Target, the PaaX-like central Cas2-like domain of a transcriptional repressor from the Parcubacteria group (possibly one domain of the full protein): MLYRIDEIQLKKPTIWDKKWRLIMFDIPHNKKASRDALRAKLRQLDFYPLQKSVFVTPYPCEDEIDFIGSVFGVRSHILILSLPTFSEDGTWQNYFNLKKL
Starting binder, a nanobody: QVQLQESGGGLVQAGESLRLSCAASGGTLSTYVSGWFRQAPGKEREFVASILAGSGSTYAMDFVKGRFTISRDNSKNTLYLQMNSLKPEDTAVYYCAAFEAWRVSNSPGFKGYWGQGTQVTVSS

The two are predicted to dock like this:
């Protein structure tokens, strides 16, 4: 399986599995360029920015994040949490247009 | 192997405050991403707040933002949750957790270390 960093895309299933993927990273200052590249890639892939180092998506993304982290040399600084939906996640659902599905 | 023990829960009235503590042993808490989760009866466990390992940057979910503050005292190897303006909806068992700050694609989901939980009950 070959990925290209400039062509990578998330798979966006038509049926949401009712899980959120929270992406958190703690990249040291001496890798600032890689941290900035990771942020830019996450925004390009439509992850929702909660903070500078915290992003969320409803879509499965572990393989894509693993590849991106390896390309930028920051794989060991990234944490993915799988969270169930919750009653007050309406802002996130609205951003991803999940309520119309 | 990190071991986590929560304390500070109890019964309070709406509008009051509580401070939860999570003492860690068997590892240095500041080398993990750590945080608080909660589980009300009949509901799934939900994420409340986190603090990053190196930077100590914090994040709190919108439903507690402005009311709950997560912090870590590295000298005591302890994580805290200051809970102000408590509401009956905050009634739950609160768990502290610690996670490694990395993922590999061929691993199962992240391995986390969890405490046993502390009950918080907010009466109206």
């Amino acid at each position: 399986m070959l990925y290209r960093i400039d062509e990578i895309q998330l798979k966006k299933p038509t049926i949401w599995d009712k899980k959120w993927r929270l992406i958190m990273f703690d990249i040291p200052h001496n890798k600032k360029a890689s941290r900035d590249a990771l942020r830019a890639k996450l925004r390009q892939l439509d992850f929702y920015p909660l903070q500078k180092s915290v992003f969320v998506t409803p879509y499965p993304c572990e393989d894509e994040i693993d590849f991106i982290g390896s390309v930028f040399g920051v794989r060991s600084h990234i944490l993915i949490l799988s969270l169930p939906t919750f009653s007050e996640d309406g802002t996130w659902q609205n951003y991803f247009n999940l309520k119309k599905l | 192997q990190v071991q986590l023990q929560e304390s500070g829960g109890g019964l309070v009235q709406a509008g009051e405050s509580l401070r939860l503590s999570c003492a860690a042993s068997g590892g240095t808490l500041s080398t993990y991403v750590s945080g608080w989760f909660r589980q009300a009866p009949g509901k799934e466990r939900e994420f409340v707040a986190s603090i990053l390992a190196g930077s100590g940057s914090t994040y709190a979910m919108d439903f507690v933002k402005g009311r709950f503050t997560i912090s870590r005292d590295n000298s005591k190897n302890t994580l805290y949750l200051q809970m102000n303006s408590l509401k009956p909806e905050d009634t739950a068992v609160y768990y502290c957790a610690a996670f490694e700050a990395w993922r590999v694609s061929n691993s199962p989901g992240f391995k986390g270390y969890w405490g046993q939980g502390t009950q918080v009950t907010v009466s109206s």

Residues are numbered sequentially along each chain shown. Every structure here is computed, and each effect is a prediction model's judgement of the interface, not a laboratory measurement.

The site on the target is mostly a greasy sheet: Leu22, Met24, Leu50, Val54 and the run from Ile78 to Leu83. Polar and charged groups border it, notably Asp26 in a loop and Glu62 and Asp66 on a helix. In the starting design, CDR2 of the binder hydrogen-bonds to Asp26 through Ala53, Gly54 and Ser55, while its Tyr59 lies on Leu50, Gln51 and Val54. CDR3 runs along the strand at Ile78 to Leu81. Framework residues Phe47, Met61 and Phe63 cover Leu22, Leu83, Phe86 and Trp92.

## Mutant 1: positions 53, 55 and 105

What follows from serine in place of Ala53, glycine in place of Ser55 and glycine in place of Ser105? In the starting design, Ala53 and Ser55 both bond to the target's Asp26 through their backbones, and Ser55 adds a side-chain hydrogen bond. Ser105 only grazes Glu62.

The predicted effect is negative, and the starting design stays the current lead. The new contacts cannot be read reliably. Glycine at 55 has no side chain to bond with Asp26, which may contribute, but the three replacements are not separated.

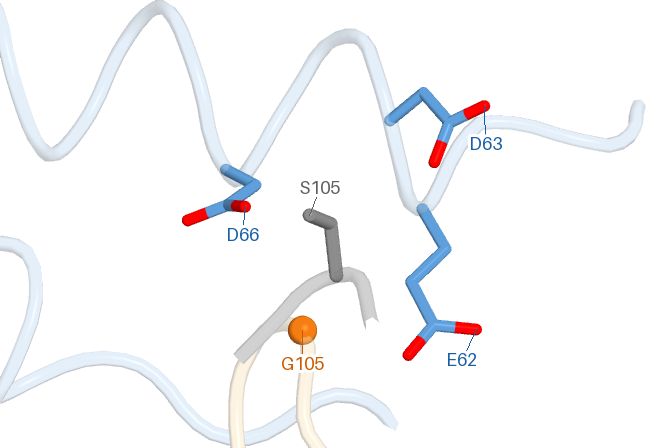
Glycine in place of Ser105, with the old side chain in gray, the new residue in orange and the target's Glu62, Asp63 and Asp66 in blue. Here and below, any dashes link polar atoms that lie close in one sampled model; the text follows the consensus of the predictions, so the two can differ.

## Mutant 2: positions 55 and 103

Now take phenylalanine in place of Ser55 and glutamate in place of Arg103. Ser55 holds Asp26 as before; Arg103 pairs backbone to backbone with the target's Ile78 and lies against Ile80. Does reversing the charge at 103 matter?

This mutant comes out behind in the prediction, so the lead is unchanged. Its pose is too uncertain to yield contacts. One plausible reason is that glutamate brings negative charge to a region where the target already has Glu62 and Asp66, though phenylalanine at 55 could be equally responsible.

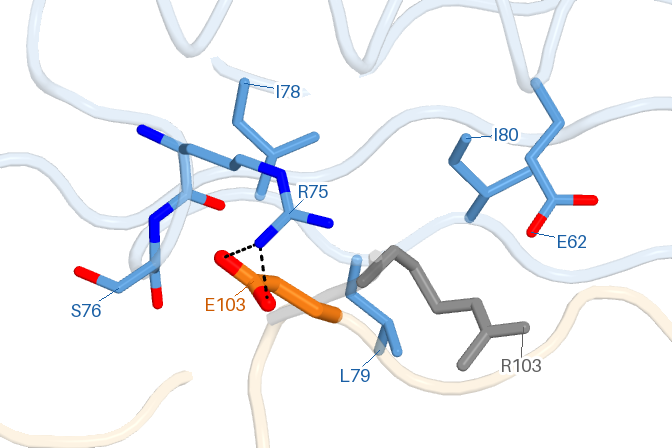
Glutamate in place of Arg103, near the target's Glu62, Arg75, Ser76, Ile78, Leu79 and Ile80.

## Mutant 3: positions 54, 55 and 103

What if arginine replaces Gly54, glycine replaces Ser55 and glutamine replaces Arg103? Gly54 offers Asp26 only a backbone hydrogen bond. Ser55 and Arg103 have the roles already described.

Predicted affinity is essentially unchanged, and the replacements are not kept. Arg54 retains the backbone bond, Gly55 is left with a glancing contact to Asp26, and Gln103 now pairs through its backbone with Ile80. The binder's Trp102 also gains contact with Ile78. These gains may offset the loss at 55.

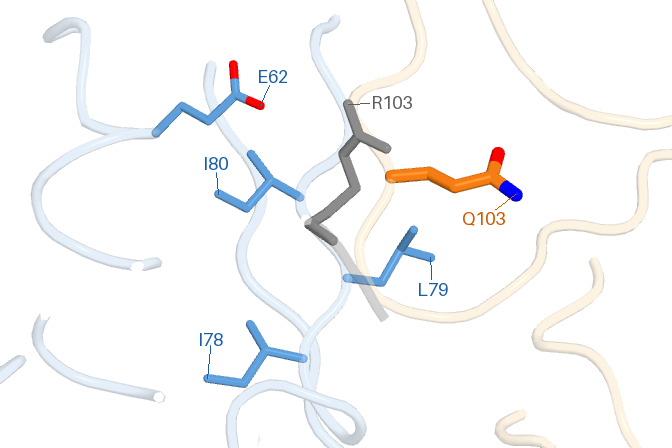
Glutamine in place of Arg103, with the target's Glu62, Ile78, Leu79 and Ile80.

## Mutant 4: positions 52 and 105

Consider serine in place of Leu52, which rests against Asp26, and leucine in place of Ser105, which has only slight contact with Glu62. Can a polar residue serve better beside an acid?

The prediction shows no real difference, and the lead stands. Ser52 does hydrogen-bond to Asp26, but the backbone bonds from Gly54 and Ser55 to that same residue disappear. Leu105 finds no lasting partner, while Trp102 picks up Asp66 and Ile78. The likely reading is an exchange of contacts rather than a net gain.

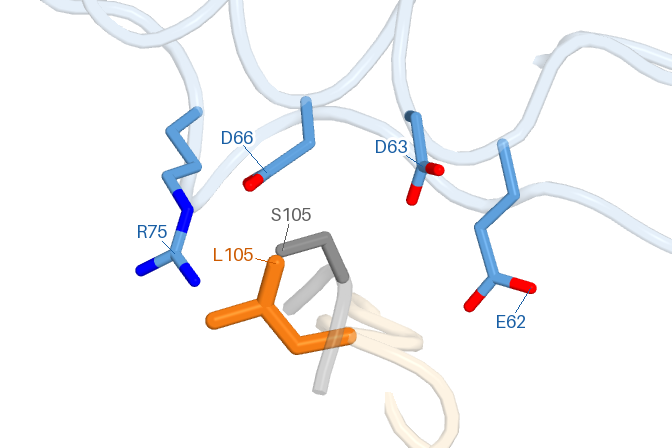
Leucine in place of Ser105, with the target's Glu62, Asp63, Asp66 and Arg75.

## Mutant 5: positions 54 and 106

Arginine again replaces Gly54, this time with Ser55 and Arg103 untouched, and valine replaces Asn106, which has no steady contact with the target. What does the pair do?

It comes out ahead in the prediction. Both replacements are carried forward, and this mutant becomes the current lead. Arg54 keeps the backbone bond to Asp26 and now also lies against Asp26 and Pro28; Val106 just reaches Ser82. The longer side chain at 54 probably helps by covering surface that glycine leaves bare, but Val106 may share the credit.

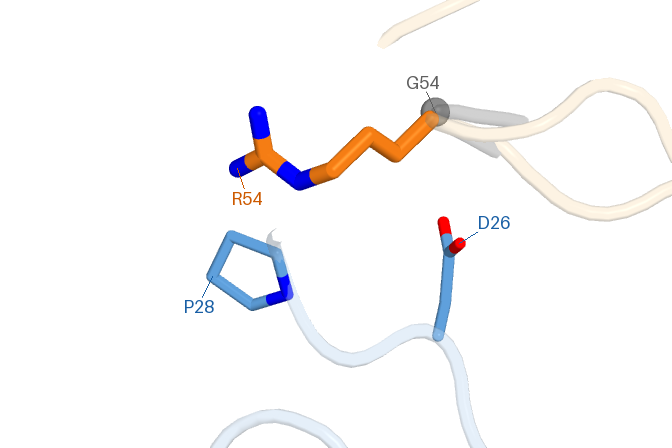
Arginine in place of Gly54, beside the target's Asp26 and Pro28.

## Mutant 6: positions 33, 101 and 104

Would larger side chains fill the interface better? Tyrosine replaces Val33, which sits on Leu79; isoleucine replaces Ala101, which only brushes Leu79; tryptophan replaces Val104, which covers Leu79 and pairs backbone to backbone with Ile80.

Predicted affinity falls, and the lead holds. Yet the contacts look respectable: Tyr33 adds a side-chain hydrogen bond to the backbone of His77, Ile101 touches Ile78 and Leu79 lightly, and Trp104 keeps its pairing while moving onto Ile80. The contacts do not explain the drop; crowding from three larger side chains is only a possibility.

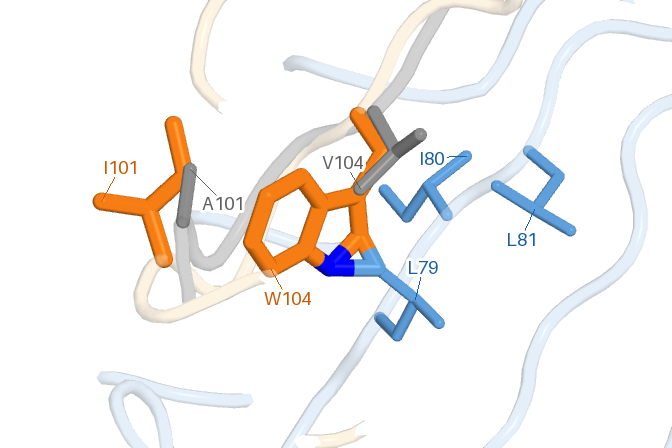
Tryptophan in place of Val104 and isoleucine in place of Ala101, with the target's Leu79, Ile80 and Leu81.

## Mutant 7: positions 50, 54 and 59

What happens with glutamate in place of Ser50, tyrosine in place of Arg54 and lysine in place of Tyr59? Ser50 is lightly in touch with Met24, Arg54 covers Asp26 and Pro28, and Tyr59 spans Leu50, Gln51 and Val54.

The predicted effect is strongly negative, and nothing is kept. No trustworthy contacts remain to compare. Charged side chains at 50 and 59 would face a largely greasy surface, a likely handicap, though the share of each replacement is unknown.

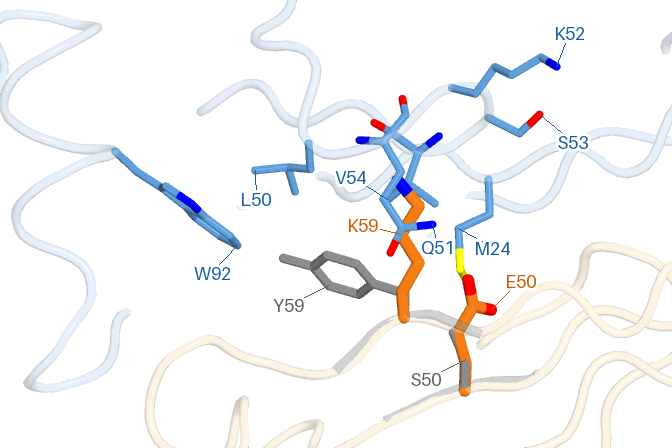
Lysine in place of Tyr59 and glutamate in place of Ser50, laid onto the earlier design's pose, with the target's Met24, Leu50, Gln51, Lys52, Ser53, Val54 and Trp92.

## Mutant 8: positions 33 and 59

If position 59 needs only a greasy side chain, methionine should do. It replaces Tyr59 here, together with isoleucine in place of Val33, which sits on Leu79. Does the interface hold?

It does not: predicted affinity falls a long way, and the lead remains. Ile33 still covers Leu79, but Met59 keeps only Gln51, losing Leu50 and Val54. That points towards position 59, where a flat aromatic ring may cover the surface better than a flexible chain.

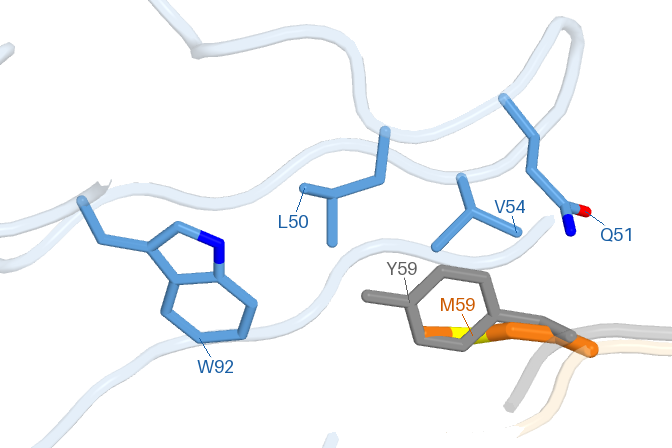
Methionine in place of Tyr59, with the target's Leu50, Gln51, Val54 and Trp92.

## Mutant 9: positions 55, 103 and 104

Next come lysine in place of Ser55, serine in place of Arg103 and glycine in place of Val104. In the current lead, Arg103 forms a salt bridge with Asp66 while lying close to the like-charged Arg75. Ser55 bonds to Asp26, and Val104 covers Leu79. How much can be given up?

The mutant ranks behind the lead, which is retained. Lys55 and Ser103 have no steady target contact, and Gly104 has only a backbone hydrogen bond to Arg75. The loss of the salt bridge, the Asp26 bonds and the greasy cover together plausibly accounts for the result.

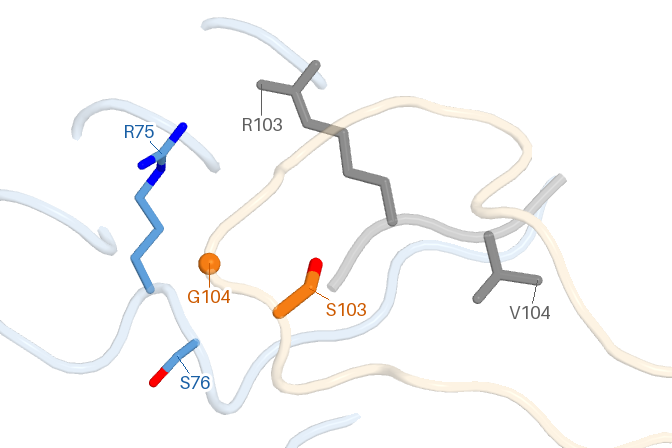
Serine in place of Arg103 and glycine in place of Val104, with the old binder laid onto the new pose and the target's Arg75 and Ser76.

## Mutant 10: positions 54, 59 and 104

Suppose phenylalanine replaces Arg54, serine replaces Tyr59 and serine replaces Val104. The old residues cover Asp26 and Pro28, the Leu50 to Val54 patch, and Leu79 respectively. What is left?

Very little, by the prediction: this mutant falls far behind and is dropped. The modelled pose is too unsure for a contact list. Small, polar serines at 59 and 104 would give up greasy contact at two places, which is a reasonable suspicion but not an isolated cause.

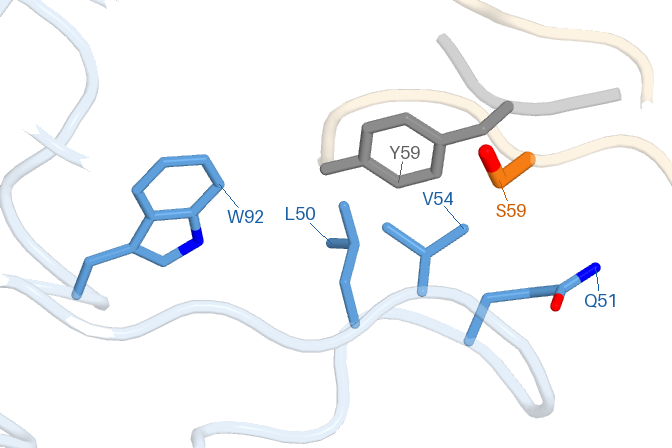
Serine in place of Tyr59, with the target's Leu50, Gln51, Val54 and Trp92.

## Mutant 11: positions 50, 55 and 104

Can more greasy surface be added at the centre? Tryptophan replaces Ser50, which barely meets Met24; isoleucine replaces Ser55, which bonds to Asp26; isoleucine replaces Val104, which covers Leu79 and pairs with Ile80.

The predicted effect is heavily negative, and the lead stays. Trp50 does gain Leu22, Met24 and Val54. But Ile55 and Ile104 make only light contacts, Glu44 lets go of Pro84, and Phe47 loses Leu22. A side chain as big as tryptophan may displace its neighbours, costing more than it brings.

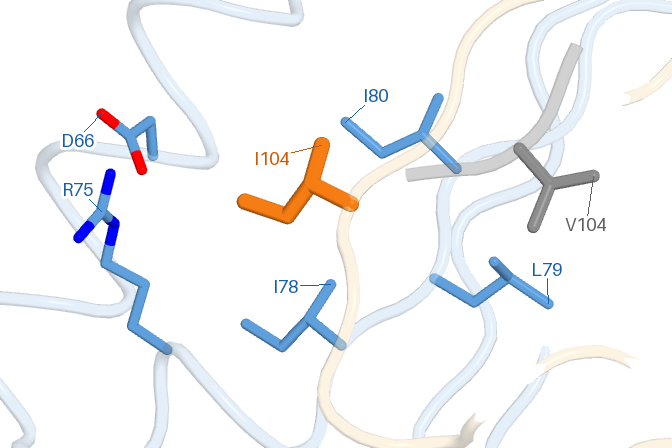
Isoleucine in place of Val104, with the old binder laid onto the new pose and the target's Asp66, Arg75, Ile78, Leu79 and Ile80.

## Mutant 12: positions 54, 55 and 102

Are close relatives good enough? Lysine replaces Arg54, histidine replaces Ser55, and phenylalanine replaces Trp102, which in the lead lies across Asp66, Arg75 and Ile78.

Predicted affinity drops sharply, and no replacement is retained. His55 preserves both kinds of hydrogen bond to Asp26 and touches it more fully, and Leu52 gains Met24. Lys54, however, only skims Asp26, and Phe102 is reduced to Ser76. Lost contact at 54 and 102 fits the direction of the result, but hardly its size.

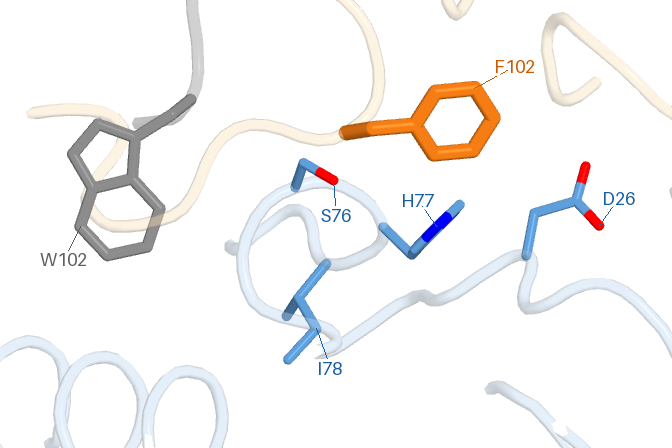
Phenylalanine in place of Trp102, with the old binder laid onto the new pose and the target's Asp26, Ser76, His77 and Ile78.

## Mutant 13: positions 59, 102 and 103

What if valine replaces Tyr59, arginine replaces Trp102 and phenylalanine replaces Arg103? This removes the ring over Leu50 and Val54, the ring over Asp66, Arg75 and Ile78, and the salt bridge to Asp66.

The mutant comes out far behind in the prediction, leaving the lead in place. No dependable contacts can be listed. Valine is greasy but small and lacks a ring, so poorer cover at 59 is a likely part of the loss; the other two replacements cannot be excluded.

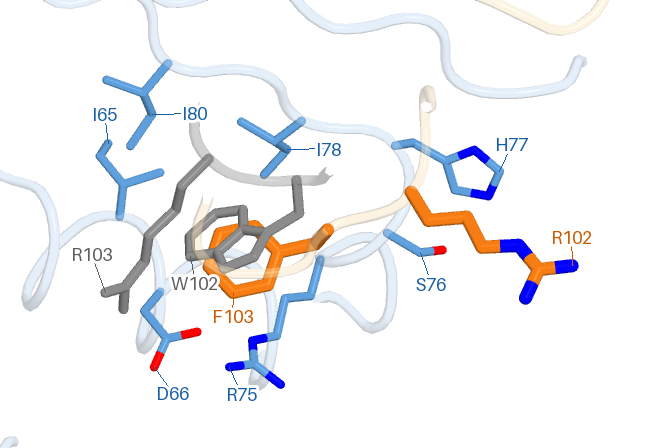
Phenylalanine in place of Arg103 and arginine in place of Trp102, laid onto the earlier design's pose, with the target's Ile65, Asp66, Arg75, Ser76, His77, Ile78 and Ile80.

## Mutant 14: positions 59, 102 and 104

Does isoleucine, bulkier than valine, rescue position 59? It replaces Tyr59 alongside valine in place of Trp102 and tyrosine in place of Val104, whose old contacts are those already given.

Again the predicted loss is large, and the lead is unchanged. The interface cannot be resolved with confidence. The result is consistent with a need for an aromatic ring at 59, though two other contact residues change as well.

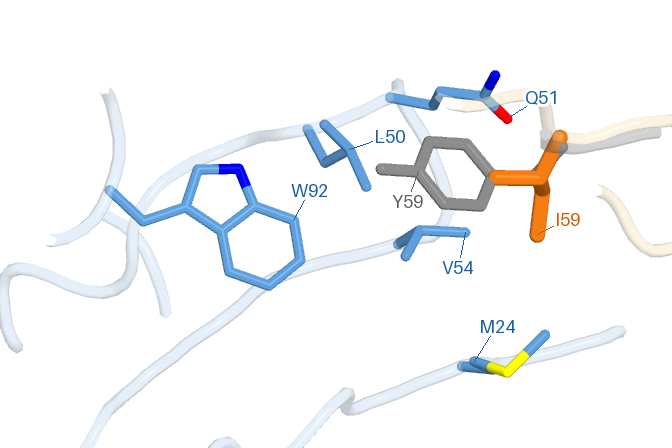
Isoleucine in place of Tyr59, with the target's Met24, Leu50, Gln51, Val54 and Trp92.

## Mutant 15: positions 54, 59 and 102

Leucine now replaces Arg54, phenylalanine replaces Tyr59, and tyrosine replaces Trp102. What changes when position 59 keeps its ring but loses the hydroxyl, and 54 loses its charge?

Predicted affinity rises. All three replacements are carried forward in a new current lead. Leu54 keeps its backbone bond and its contact with Asp26, Phe59 adds Leu22 to its old partners, and Tyr102 hydrogen-bonds to Asp26 while touching Ser76 and His77. A less polar ring suits the greasy patch under 59, a probable but unisolated contribution.

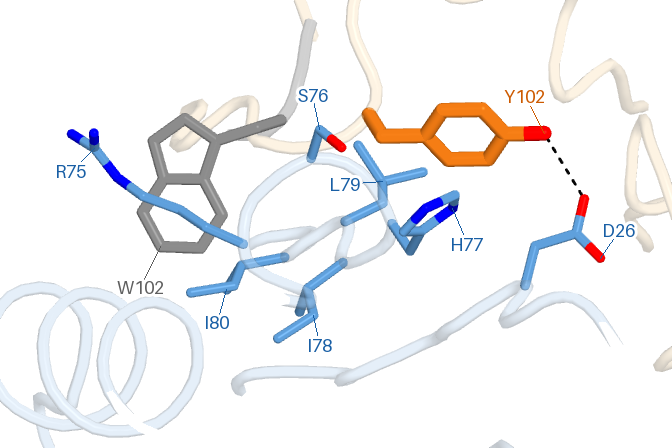
Tyrosine in place of Trp102, with the target's Asp26, Arg75, Ser76, His77, Ile78, Leu79 and Ile80.

## Mutant 16: positions 102, 104 and 111

Is Tyr102 worth keeping? Serine replaces it, giving up the contacts just described. Isoleucine replaces Val104, which in this lead only touches Ile78 and Ile80, and glutamate replaces Lys111, which has no steady target contact.

The prediction favors the mutant, which becomes the current lead with all three replacements. Ser102 barely meets Ser76 and Glu111 still touches nothing, but Ile104 covers Asp66 and Ile78 and pairs with Ile80. Nearby, Val106 gains Leu79 and a backbone pairing with Ile80, and Pro108 reaches Leu83. Greater greasy contact along CDR3 probably outweighs the loss at 102.

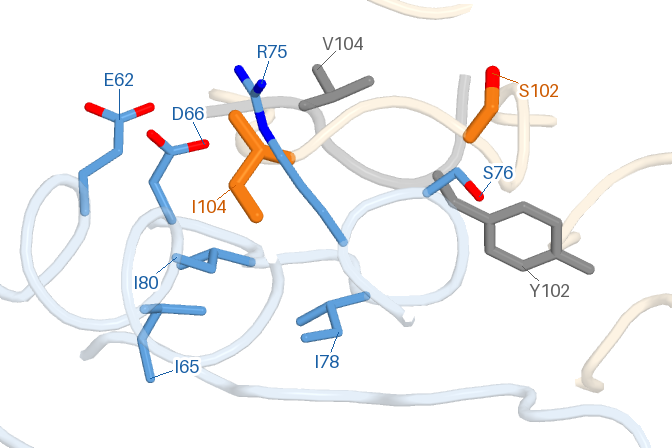
Isoleucine in place of Val104 and serine in place of Tyr102, with the target's Glu62, Ile65, Asp66, Arg75, Ser76, Ile78 and Ile80.

## Mutant 17: positions 54, 59 and 101

Finally, arginine replaces Leu54, tyrosine replaces Phe59, and leucine replaces Ala101. Leu54 lies on Pro28, Phe59 covers Leu22, Leu50, Gln51 and Val54, and Ala101 makes light contacts around His77. Do the earlier residues at 54 and 59 still serve?

The mutant comes out behind in the prediction, and the lead is kept. Arg54 retains only its backbone bond, and Tyr59 loses Leu22, while Leu101 gains Asp26 and His77. Reduced greasy contact at 54 and 59 is a likely reason, although Leu101 may also do harm.

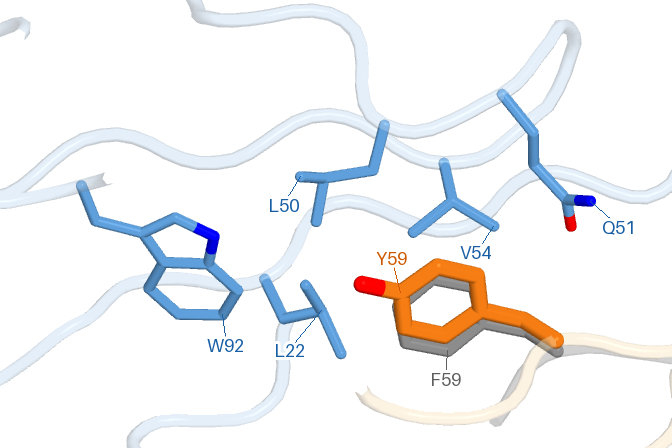
Tyrosine in place of Phe59, with the target's Leu22, Leu50, Gln51, Val54 and Trp92.

## The best design

The overall best is mutant 16, predicted to be far better than the start. It carries Leu54, Phe59, Ser102, Ile104, Val106 and Glu111.

Final binder: QVQLQESGGGLVQAGESLRLSCAASGGTLSTYVSGWFRQAPGKEREFVASILALSGSTFAMDFVKGRFTISRDNSKNTLYLQMNSLKPEDTAVYYCAAFEASRISVSPGFEGYWGQGTQVTVSS

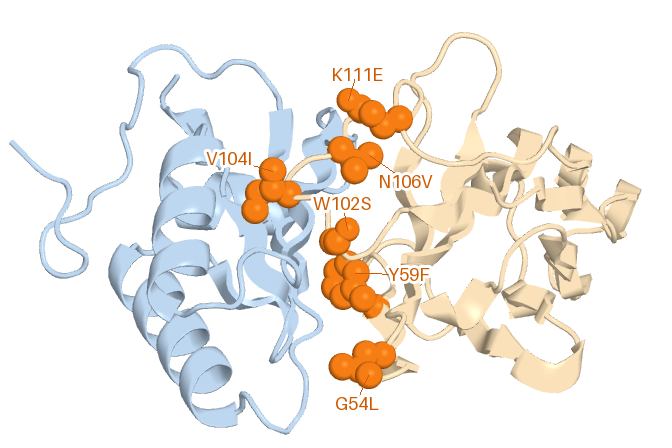
The whole final complex, with the target pale blue, the binder pale orange and the side chains that differ from the start shown as orange spheres.

## What this target wants from a binder

The predictions favor an aromatic residue at 59, over the target's Leu22, Leu50, Gln51 and Val54. Every mutant with lysine, methionine, serine, valine or isoleucine there falls far behind, and the methionine case is the clearest. Phenylalanine appears in the best design, but its edge over tyrosine is never tested alone.

Around Asp26, they favor keeping the backbone hydrogen bonds of Ala53, residue 54 and Ser55, plus the side-chain bond of Ser55. No replacement at 55 appears in an improved design, although glycine is tolerated in one combination. At 54, a side chain that reaches Pro28 seems useful: arginine and then leucine each arrive with a gain.

Along CDR3, greasy side chains suit the strand from Ile78 to Leu83. Isoleucine at 104 works in the final setting, but not beside Trp50 and Ile55, so context matters. Glycine, serine, tryptophan and tyrosine at 104 all occur in losing combinations. Val106 and Pro108 extend the greasy contact. Position 102 looks adaptable, since serine serves in the best design with little contact.

Arg103 is best left alone: glutamine is neutral in one combination, while glutamate, serine and phenylalanine appear only in losing ones. It is also wise to avoid glutamate or tryptophan at 50, and to be cautious about enlarging Val33 or Ala101, though none of these was tested alone. The framework's Phe47, Met61 and Phe63 were never varied; they keep their greasy contacts in the final model and are sensible to preserve.